Scientist: How does a nanobody grip a surface where aromatic rings and leucines lie among charged side chains and loop backbone? It has to cover the greasy parts without leaving buried polar groups unpartnered. The target is a DUF5678 domain-containing protein from the Terrabacteria group.

Target: MANQYEIRLKGHLSSQWASYFEGFKLVLGENGETVLTGEVIDQSALHGLLDRIRDLGLPLLAVNLLQNEKGRGSGPAQTETENEN

Starting nanobody: EVQLVESGGGVVQPGGSLRLSCAASGFTFSSAVMHWVRQAPGKGPEWVSSISPRHGYNLYADSVKGRFTISRDNSKNTLYLQMNSLRPEDTALYYCARIEFVLNPDEDYVYHFGYSSQGTLVTVSS

Folding the sequences together gives this model.
Amino acid sequence: MANQYEIRLKGHLSSQWASYFEGFKLVLGENGETVLTGEVIDQSALHGLLDRIRDLGLPLLAVNLLQNEKGRGSGPAQTETENEN
Amino acid sequence: EVQLVESGGGVVQPGGSLRLSCAASGFTFSSAVMHWVRQAPGKGPEWVSSISPRHGYNLYADSVKGRFTISRDNSKNTLYLQMNSLRPEDTALYYCARIEFVLNPDEDYVYHFGYSSQGTLVTVSS
């Protein structure tokens, strides 16, 4: 299942890099960081992305899973509901 | 002194093929991720492809995937781009590049594709 990730890098990537990180939104922070936001389909794809960042020599500051919980409604019909009433 | 010298460009009809070469010197080519970047008339630079320095990965922009093949020969310090099934929209000045790092006094780091040559012109027209 794909999840949204936020990846923070030290330094600014020029706009030329947008296609290199296709599928990710690049935001340049005033604190001298680059924030990549996008969907990663599984852990293998995440590690592949991190390997590419390492090979380029880009200092990695953080990898955050963005929380996209489906907390709508009460006790769904699914088996995952535990203590809902 | 870092030098990147592209060659192999030319005029070709749609559907044709070209092979670009990039002779590199002045750095440890075998340890560098290398890139092809192109600039069409009136447009900004567009990343085309990248190749890792070792057993790793070759990456392609969606616009060229399946038609272009990047390769390298570390014994000759040479980067290649095989371009097949060329289209008019592939018309551009092609550059080989490596990542460059610049320390900006107002910001800690700025990373960009570093071009050290004039590129090689590819024109696809009937």

Colleague: All structures and binding outcomes here are computed, not measured. Numbering runs sequentially along each chain rather than by an antibody scheme.

Scientist: What does Val110Tyr/Tyr111Lys/His112Lys do in the binder's long CDR3 loop?

Colleague: Predicted binding is about the same, so the start remains the running best. The loop gains positive charge, but neither design can be placed reliably on the target, leaving no contacts to interpret.

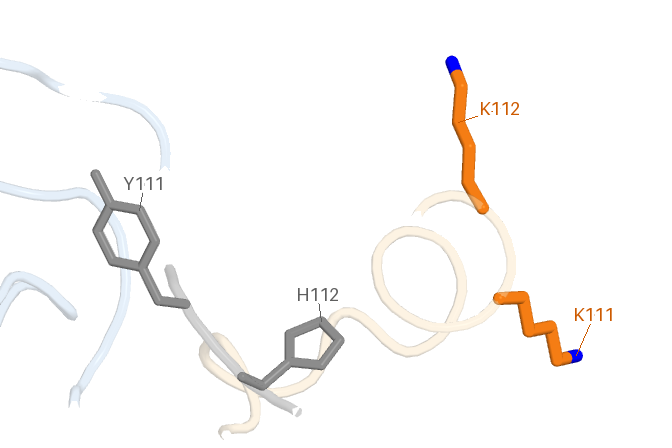
Tyr111Lys/His112Lys, with the old binder overlaid on the new pose; old side chains are gray, new ones orange and target residues blue, though none is near enough to draw here. Here and below, any dashes link polar atoms that lie close in one sampled model; the text counts only contacts that most of the models share.

Scientist: And Tyr111Leu/Phe113His?

Colleague: That variant is a poorer predicted binder and is dropped. Two large aromatic side chains become smaller ones, but with both poses uncertain, no contact explains the decline.

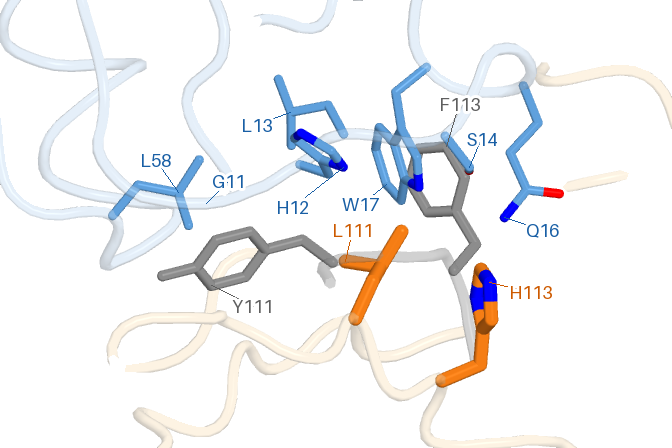
Tyr111Leu/Phe113His with target His12, Leu13, Gln16, Trp17 and Leu58.

Scientist: What about Leu59Glu/Tyr111Asn?

Colleague: It is predicted to bind more weakly than the start, which stays. Both mutations trade hydrophobic surface for polar groups, though again there is no dependable pose to show why that matters.

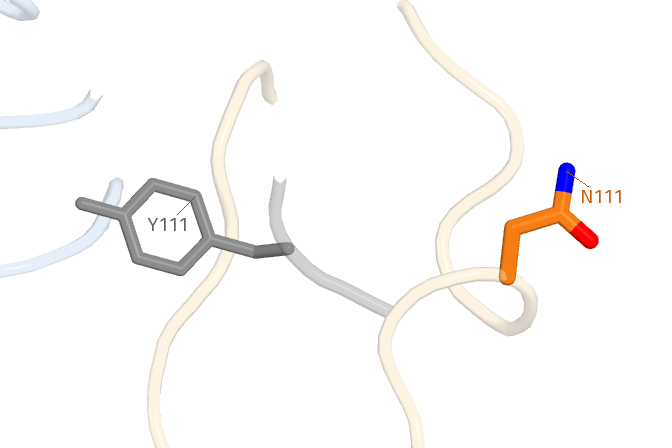
Tyr111Asn, with the old binder overlaid on the new pose and no target residue in range.

Scientist: Tyr111Gly/Phe113Glu?

Colleague: Predicted binding hardly changes, and the start is kept. Two rings give way to a flexible glycine and an acid, but without a settled interface this says little about either position.

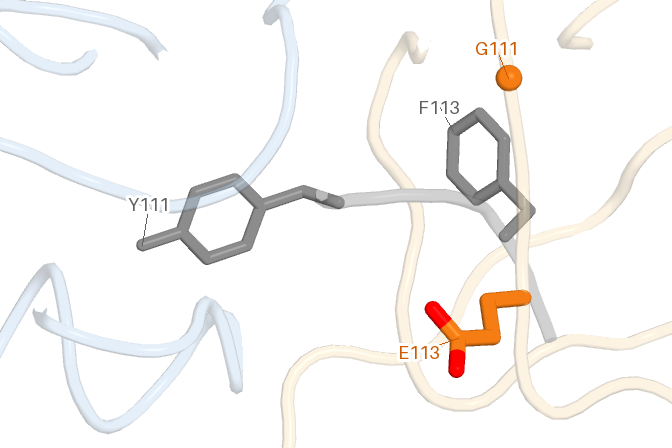
Tyr111Gly/Phe113Glu, with the old binder overlaid on the new pose and no target residue in range.

Scientist: How does His55Asn/Asp108Thr fare?

Colleague: It is predicted to bind more tightly and becomes the running best. A credible pose now emerges, with binder Thr108 against target His12 in a loop, while binder Asn55 has no lasting partner. Threonine removes a charge and adds a methyl group, which may suit lying against a ring, but the credit belongs to the pair.

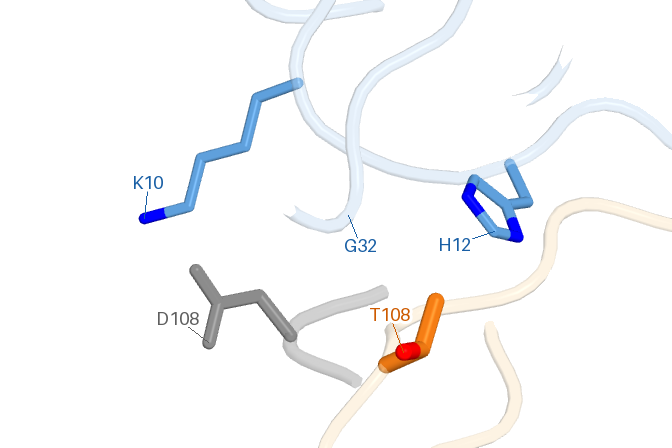
Asp108Thr with target Lys10, His12 and Gly32.

Scientist: On that background, what about Tyr111Asn/Phe113Ile?

Colleague: It is a far poorer predicted binder and is discarded. In the running best, binder Tyr111 rests against target Gly11, Leu13 and Leu58 and hydrogen-bonds to the Lys10 backbone, while its own backbone bonds to His12 and Trp17. Binder Phe113 covers target Gln16 and Trp17 on a helix. The variant has no reliable pose, suggesting that one or both rings help anchor the loop.

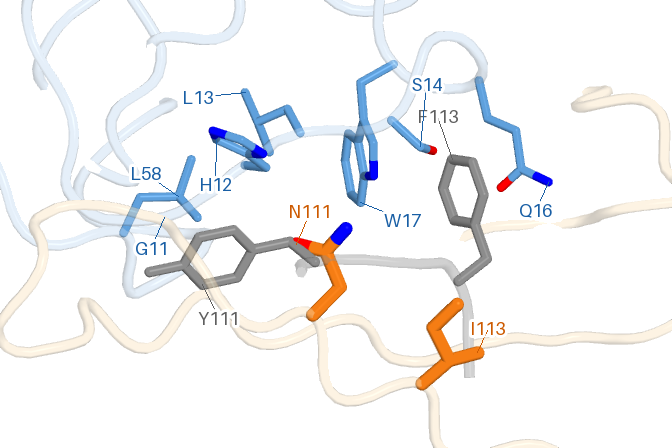
Tyr111Asn/Phe113Ile overlaid on the earlier pose, with target Gly11, Leu13, Gln16, Trp17 and Leu58.

Scientist: And Leu59Ile/Phe113Val?

Colleague: This one is predicted to bind much more weakly, so the running best stands. Binder Leu59 had been lying against target Tyr20 and Arg52, and binder Phe113 against Gln16 and Trp17; now the pose becomes uncertain. Both replacements are hydrophobic but branch close to the backbone, so shape and reach probably matter at one or both sites.

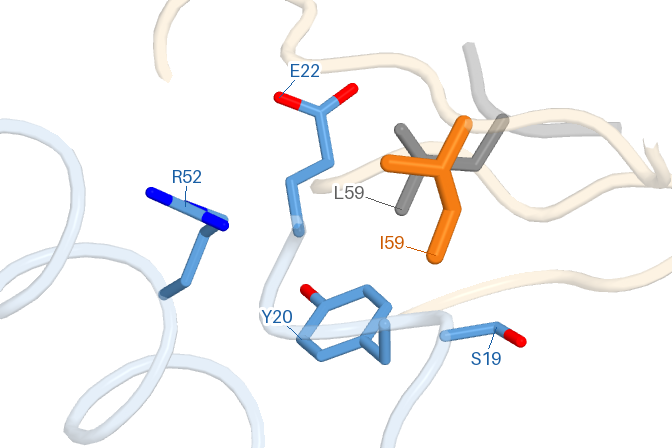
Leu59Ile with target Ser19, Tyr20, Glu22 and Arg52.

Scientist: What comes of Phe101Arg/Glu107Gly?

Colleague: A far better predicted binder, and both mutations carry forward. Binder Phe101 only grazed target Gly57, and Arg101 makes no persistent contact; neither does binder position 107, before or after. The contacts therefore don't explain the gain. A changed loop shape or a more positive charge could contribute, but that is conjecture.

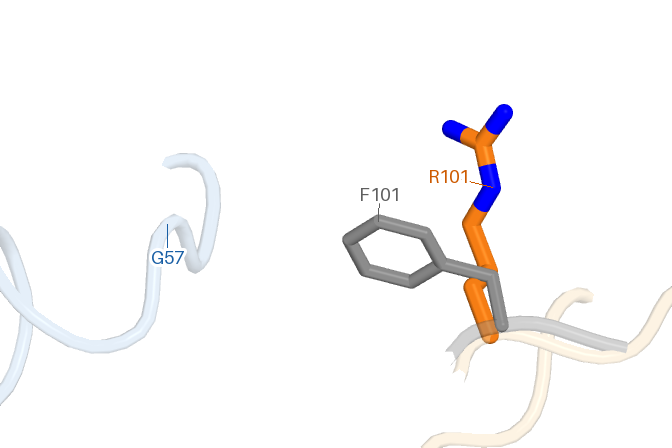
Phe101Arg with target Gly57.

Scientist: Ile99Val/Tyr109Leu?

Colleague: The variant is predicted to bind far more weakly and is set aside. Binder Ile99 spans target Trp17, Leu56 and Leu58, whereas valine, one carbon smaller, reaches only Trp17. Binder Leu109 retains the backbone hydrogen bond to target His12. Elsewhere, binder His35 and Ser50 lose touch with target Trp17 and Tyr20 respectively, although the binder's Phe113 backbone gains a bond to Gln16. An underfilled hydrophobic patch is a plausible cause, but the lost tyrosine may also count.

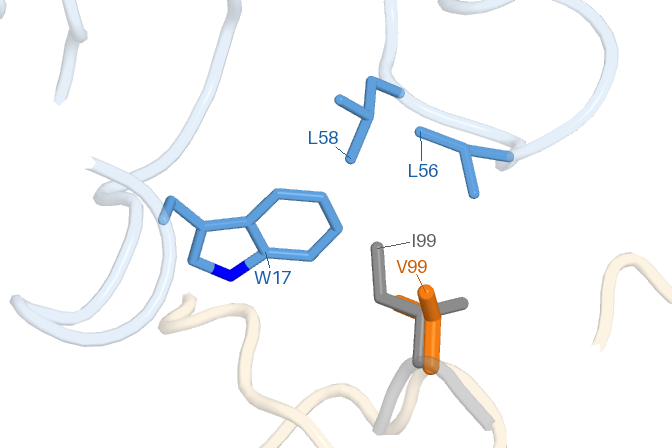
Ile99Val with target Trp17, Leu56 and Leu58.

Scientist: How about Tyr57Ala/Tyr111Asn?

Colleague: It is a much poorer predicted binder, so neither mutation stays. Binder Tyr57 leans on target Arg52 and hydrogen-bonds to Asp55; alanine does neither. Binder Asn111 keeps backbone pairing with target His12 and Ser14, still touches Leu13 and Leu58, and adds a bond to the His12 backbone, but loses the Gly11 contact and the bond to Trp17. Binder Ser50 also leaves target Tyr20. A new salt bridge from binder Arg54 to target Asp55 apparently cannot compensate.

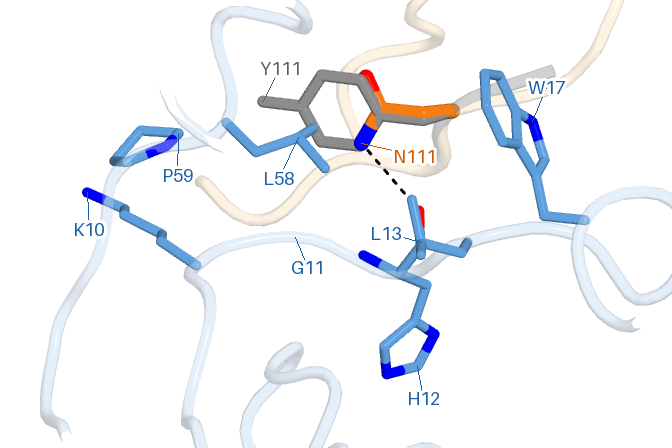
Tyr111Asn with target Gly11, His12, Leu13, Trp17 and Leu58.

Scientist: What does Ala32Asn/Glu100Ala/His112Tyr do?

Colleague: It is predicted to bind more tightly, and all three join the running best. Binder positions 32 and 100 have no consistent target contact in either form. Binder His112 sat against target Ser14, while Tyr112 brushes Ser14, Gln16 and Trp17. Such light contacts hardly explain the improvement, which could also come from removing an acid or from changes within the binder.

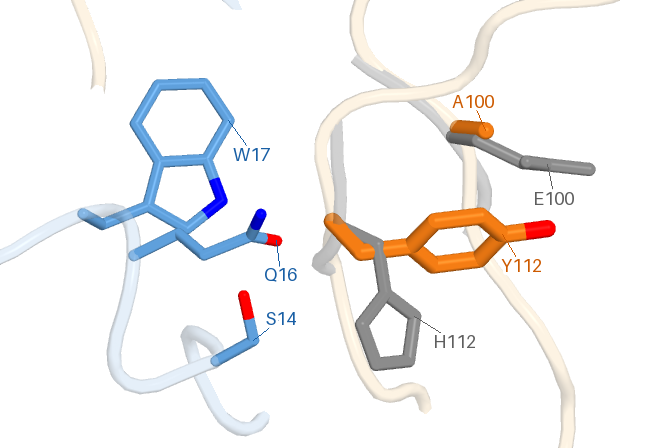
Glu100Ala/His112Tyr with target Ser14, Gln16 and Trp17.

Scientist: And Pro53Asn/Tyr112Met?

Colleague: That gives a far poorer predicted binder, which is not kept. Binder Pro53 sits against target Asp55, and asparagine gives up that contact. Binder Met112 skims the same residues as the tyrosine. Proline's rigidity may help hold CDR2 against the helix, though its effect is not isolated here.

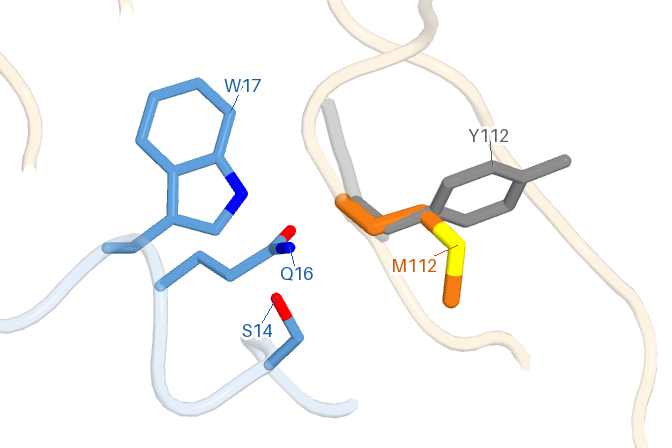
Tyr112Met with target Ser14, Gln16 and Trp17.

Scientist: Tyr57Glu/Ile99Leu/Tyr109His?

Colleague: It is predicted to bind much more weakly, leaving the running best unchanged. Binder Glu57 only grazes target Arg52 and lacks the bond to Asp55, which might repel it. Binder Leu99 keeps target Trp17 and Leu58 but misses Leu56, while binder His109 preserves the backbone bond to His12. Binder Ser52 picks up a hydrogen bond to target Asp55, seemingly too little to offset the losses.

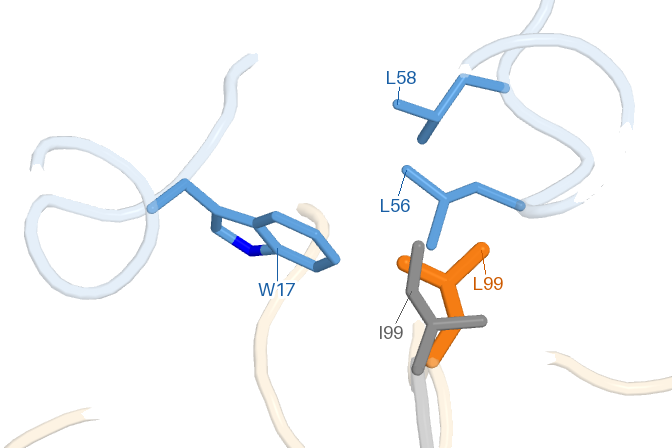
Ile99Leu with target Trp17, Leu56 and Leu58.

Scientist: What about Thr108His/Tyr109Gln?

Colleague: This variant is a poorer predicted binder and is left behind. Binder Thr108 touches both target His12 and Gly32, but the bulkier histidine meets only Gly32. Binder Gln109 maintains the backbone bond to His12, and binder Tyr111 gains contact with target Gly11. Threonine may simply fit better, although losing the neighbouring ring could also cost something.

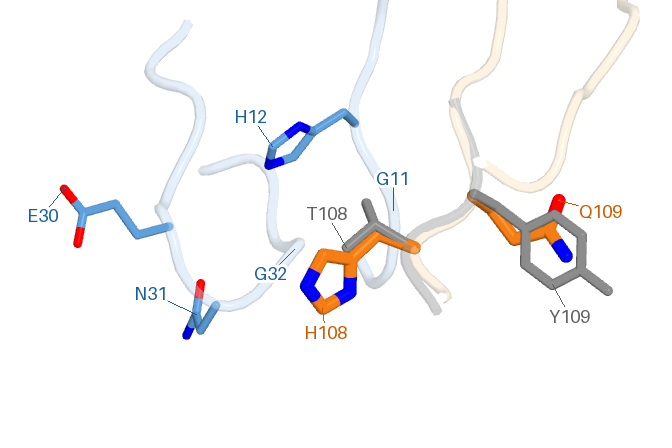
Thr108His/Tyr109Gln with target Gly11, His12, Glu30, Asn31 and Gly32.

Scientist: How does Tyr57Asp/Thr108Ser/Tyr112Phe compare?

Colleague: It is predicted to bind far more weakly, and none of it carries forward. Binder Asp57 engages neither target Arg52 nor Asp55. Binder Ser108, lacking threonine's methyl, loses target His12 and scarcely reaches Gly32, while binder Phe112 keeps the tyrosine's light contacts. Binder His35 parts from target Trp17, and the binder's Phe113 backbone gains a bond to Gln16. The losses at 57 and 108 look the likeliest causes.

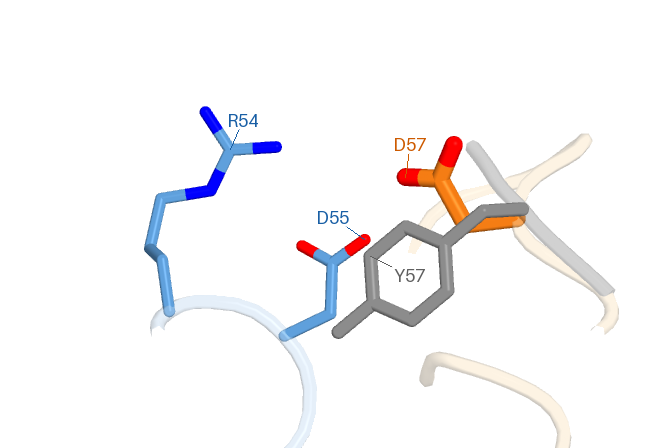
Tyr57Asp, with the old binder overlaid on the new pose, and target Arg54 and Asp55.

Scientist: And Ser50Gly/Ile99Leu?

Colleague: The result is a poorer predicted binder, so the running best holds. Glycine removes binder Ser50's contact with target Tyr20, and binder Leu99 again misses Leu56. Binder His35, Tyr57 and Thr108 also lose, respectively, the contact with target Trp17, the bond to Asp55 and the contact with His12. Meanwhile, the backbones of binder Trp47 and Asp62 gain bonds to target Ser19 and Glu22, with Asp62 also resting against Glu22. This suggests a shift into a less favorable seating.

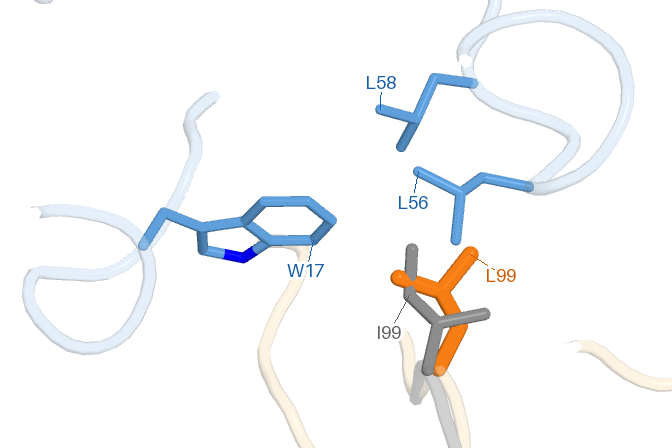
Ile99Leu with target Trp17, Leu56 and Leu58.

Scientist: Which design is best overall?

Colleague: The one carrying Ala32Asn/His55Asn/Glu100Ala/Phe101Arg/Glu107Gly/Asp108Thr/His112Tyr. It is predicted to bind far more tightly than the start, with a confidently modelled interface.

Final nanobody: EVQLVESGGGVVQPGGSLRLSCAASGFTFSSNVMHWVRQAPGKGPEWVSSISPRNGYNLYADSVKGRFTISRDNSKNTLYLQMNSLRPEDTALYYCARIARVLNPDGTYVYYFGYSSQGTLVTVSS

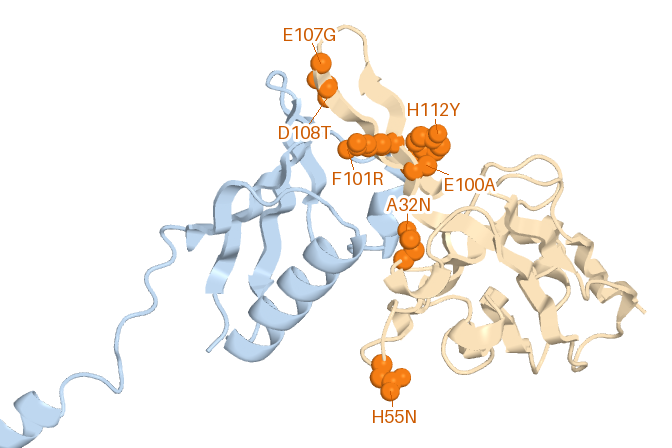
The whole final complex, with the target pale blue, the binder pale orange and side chains that differ from the start as orange spheres.

Scientist: So what does this target want from a binder?

Colleague: The predictions favor a CDR3 that pairs its backbone with the target loop at His12 and Ser14, through binder positions 109 and 111, with a compact threonine at 108. They favor well-shaped hydrophobic cover alongside: binder Ile99 across target Trp17, Leu56 and Leu58, Tyr111 on Leu13 and Leu58, and Phe113 on Gln16 and Trp17. Along the helices, binder Tyr57 offers a ring to target Arg52 and a hydroxyl to Asp55, supported by binder Pro53 on Asp55, Leu59 on Tyr20 and Arg52, and a small Ser50 on Tyr20.

Once a pose is established, the predictions disfavor variants with alanine or an acid at binder position 57, valine or leucine at 99, or no ring at 111 or 113. Keeping the backbone bond at 109 is not enough to rescue a variant. Every improvement also removes an acid from CDR3, at 100, 107 or 108, so residues outside the interface deserve attention. Because the mutations always come in groups, each of these single-position preferences remains an inference.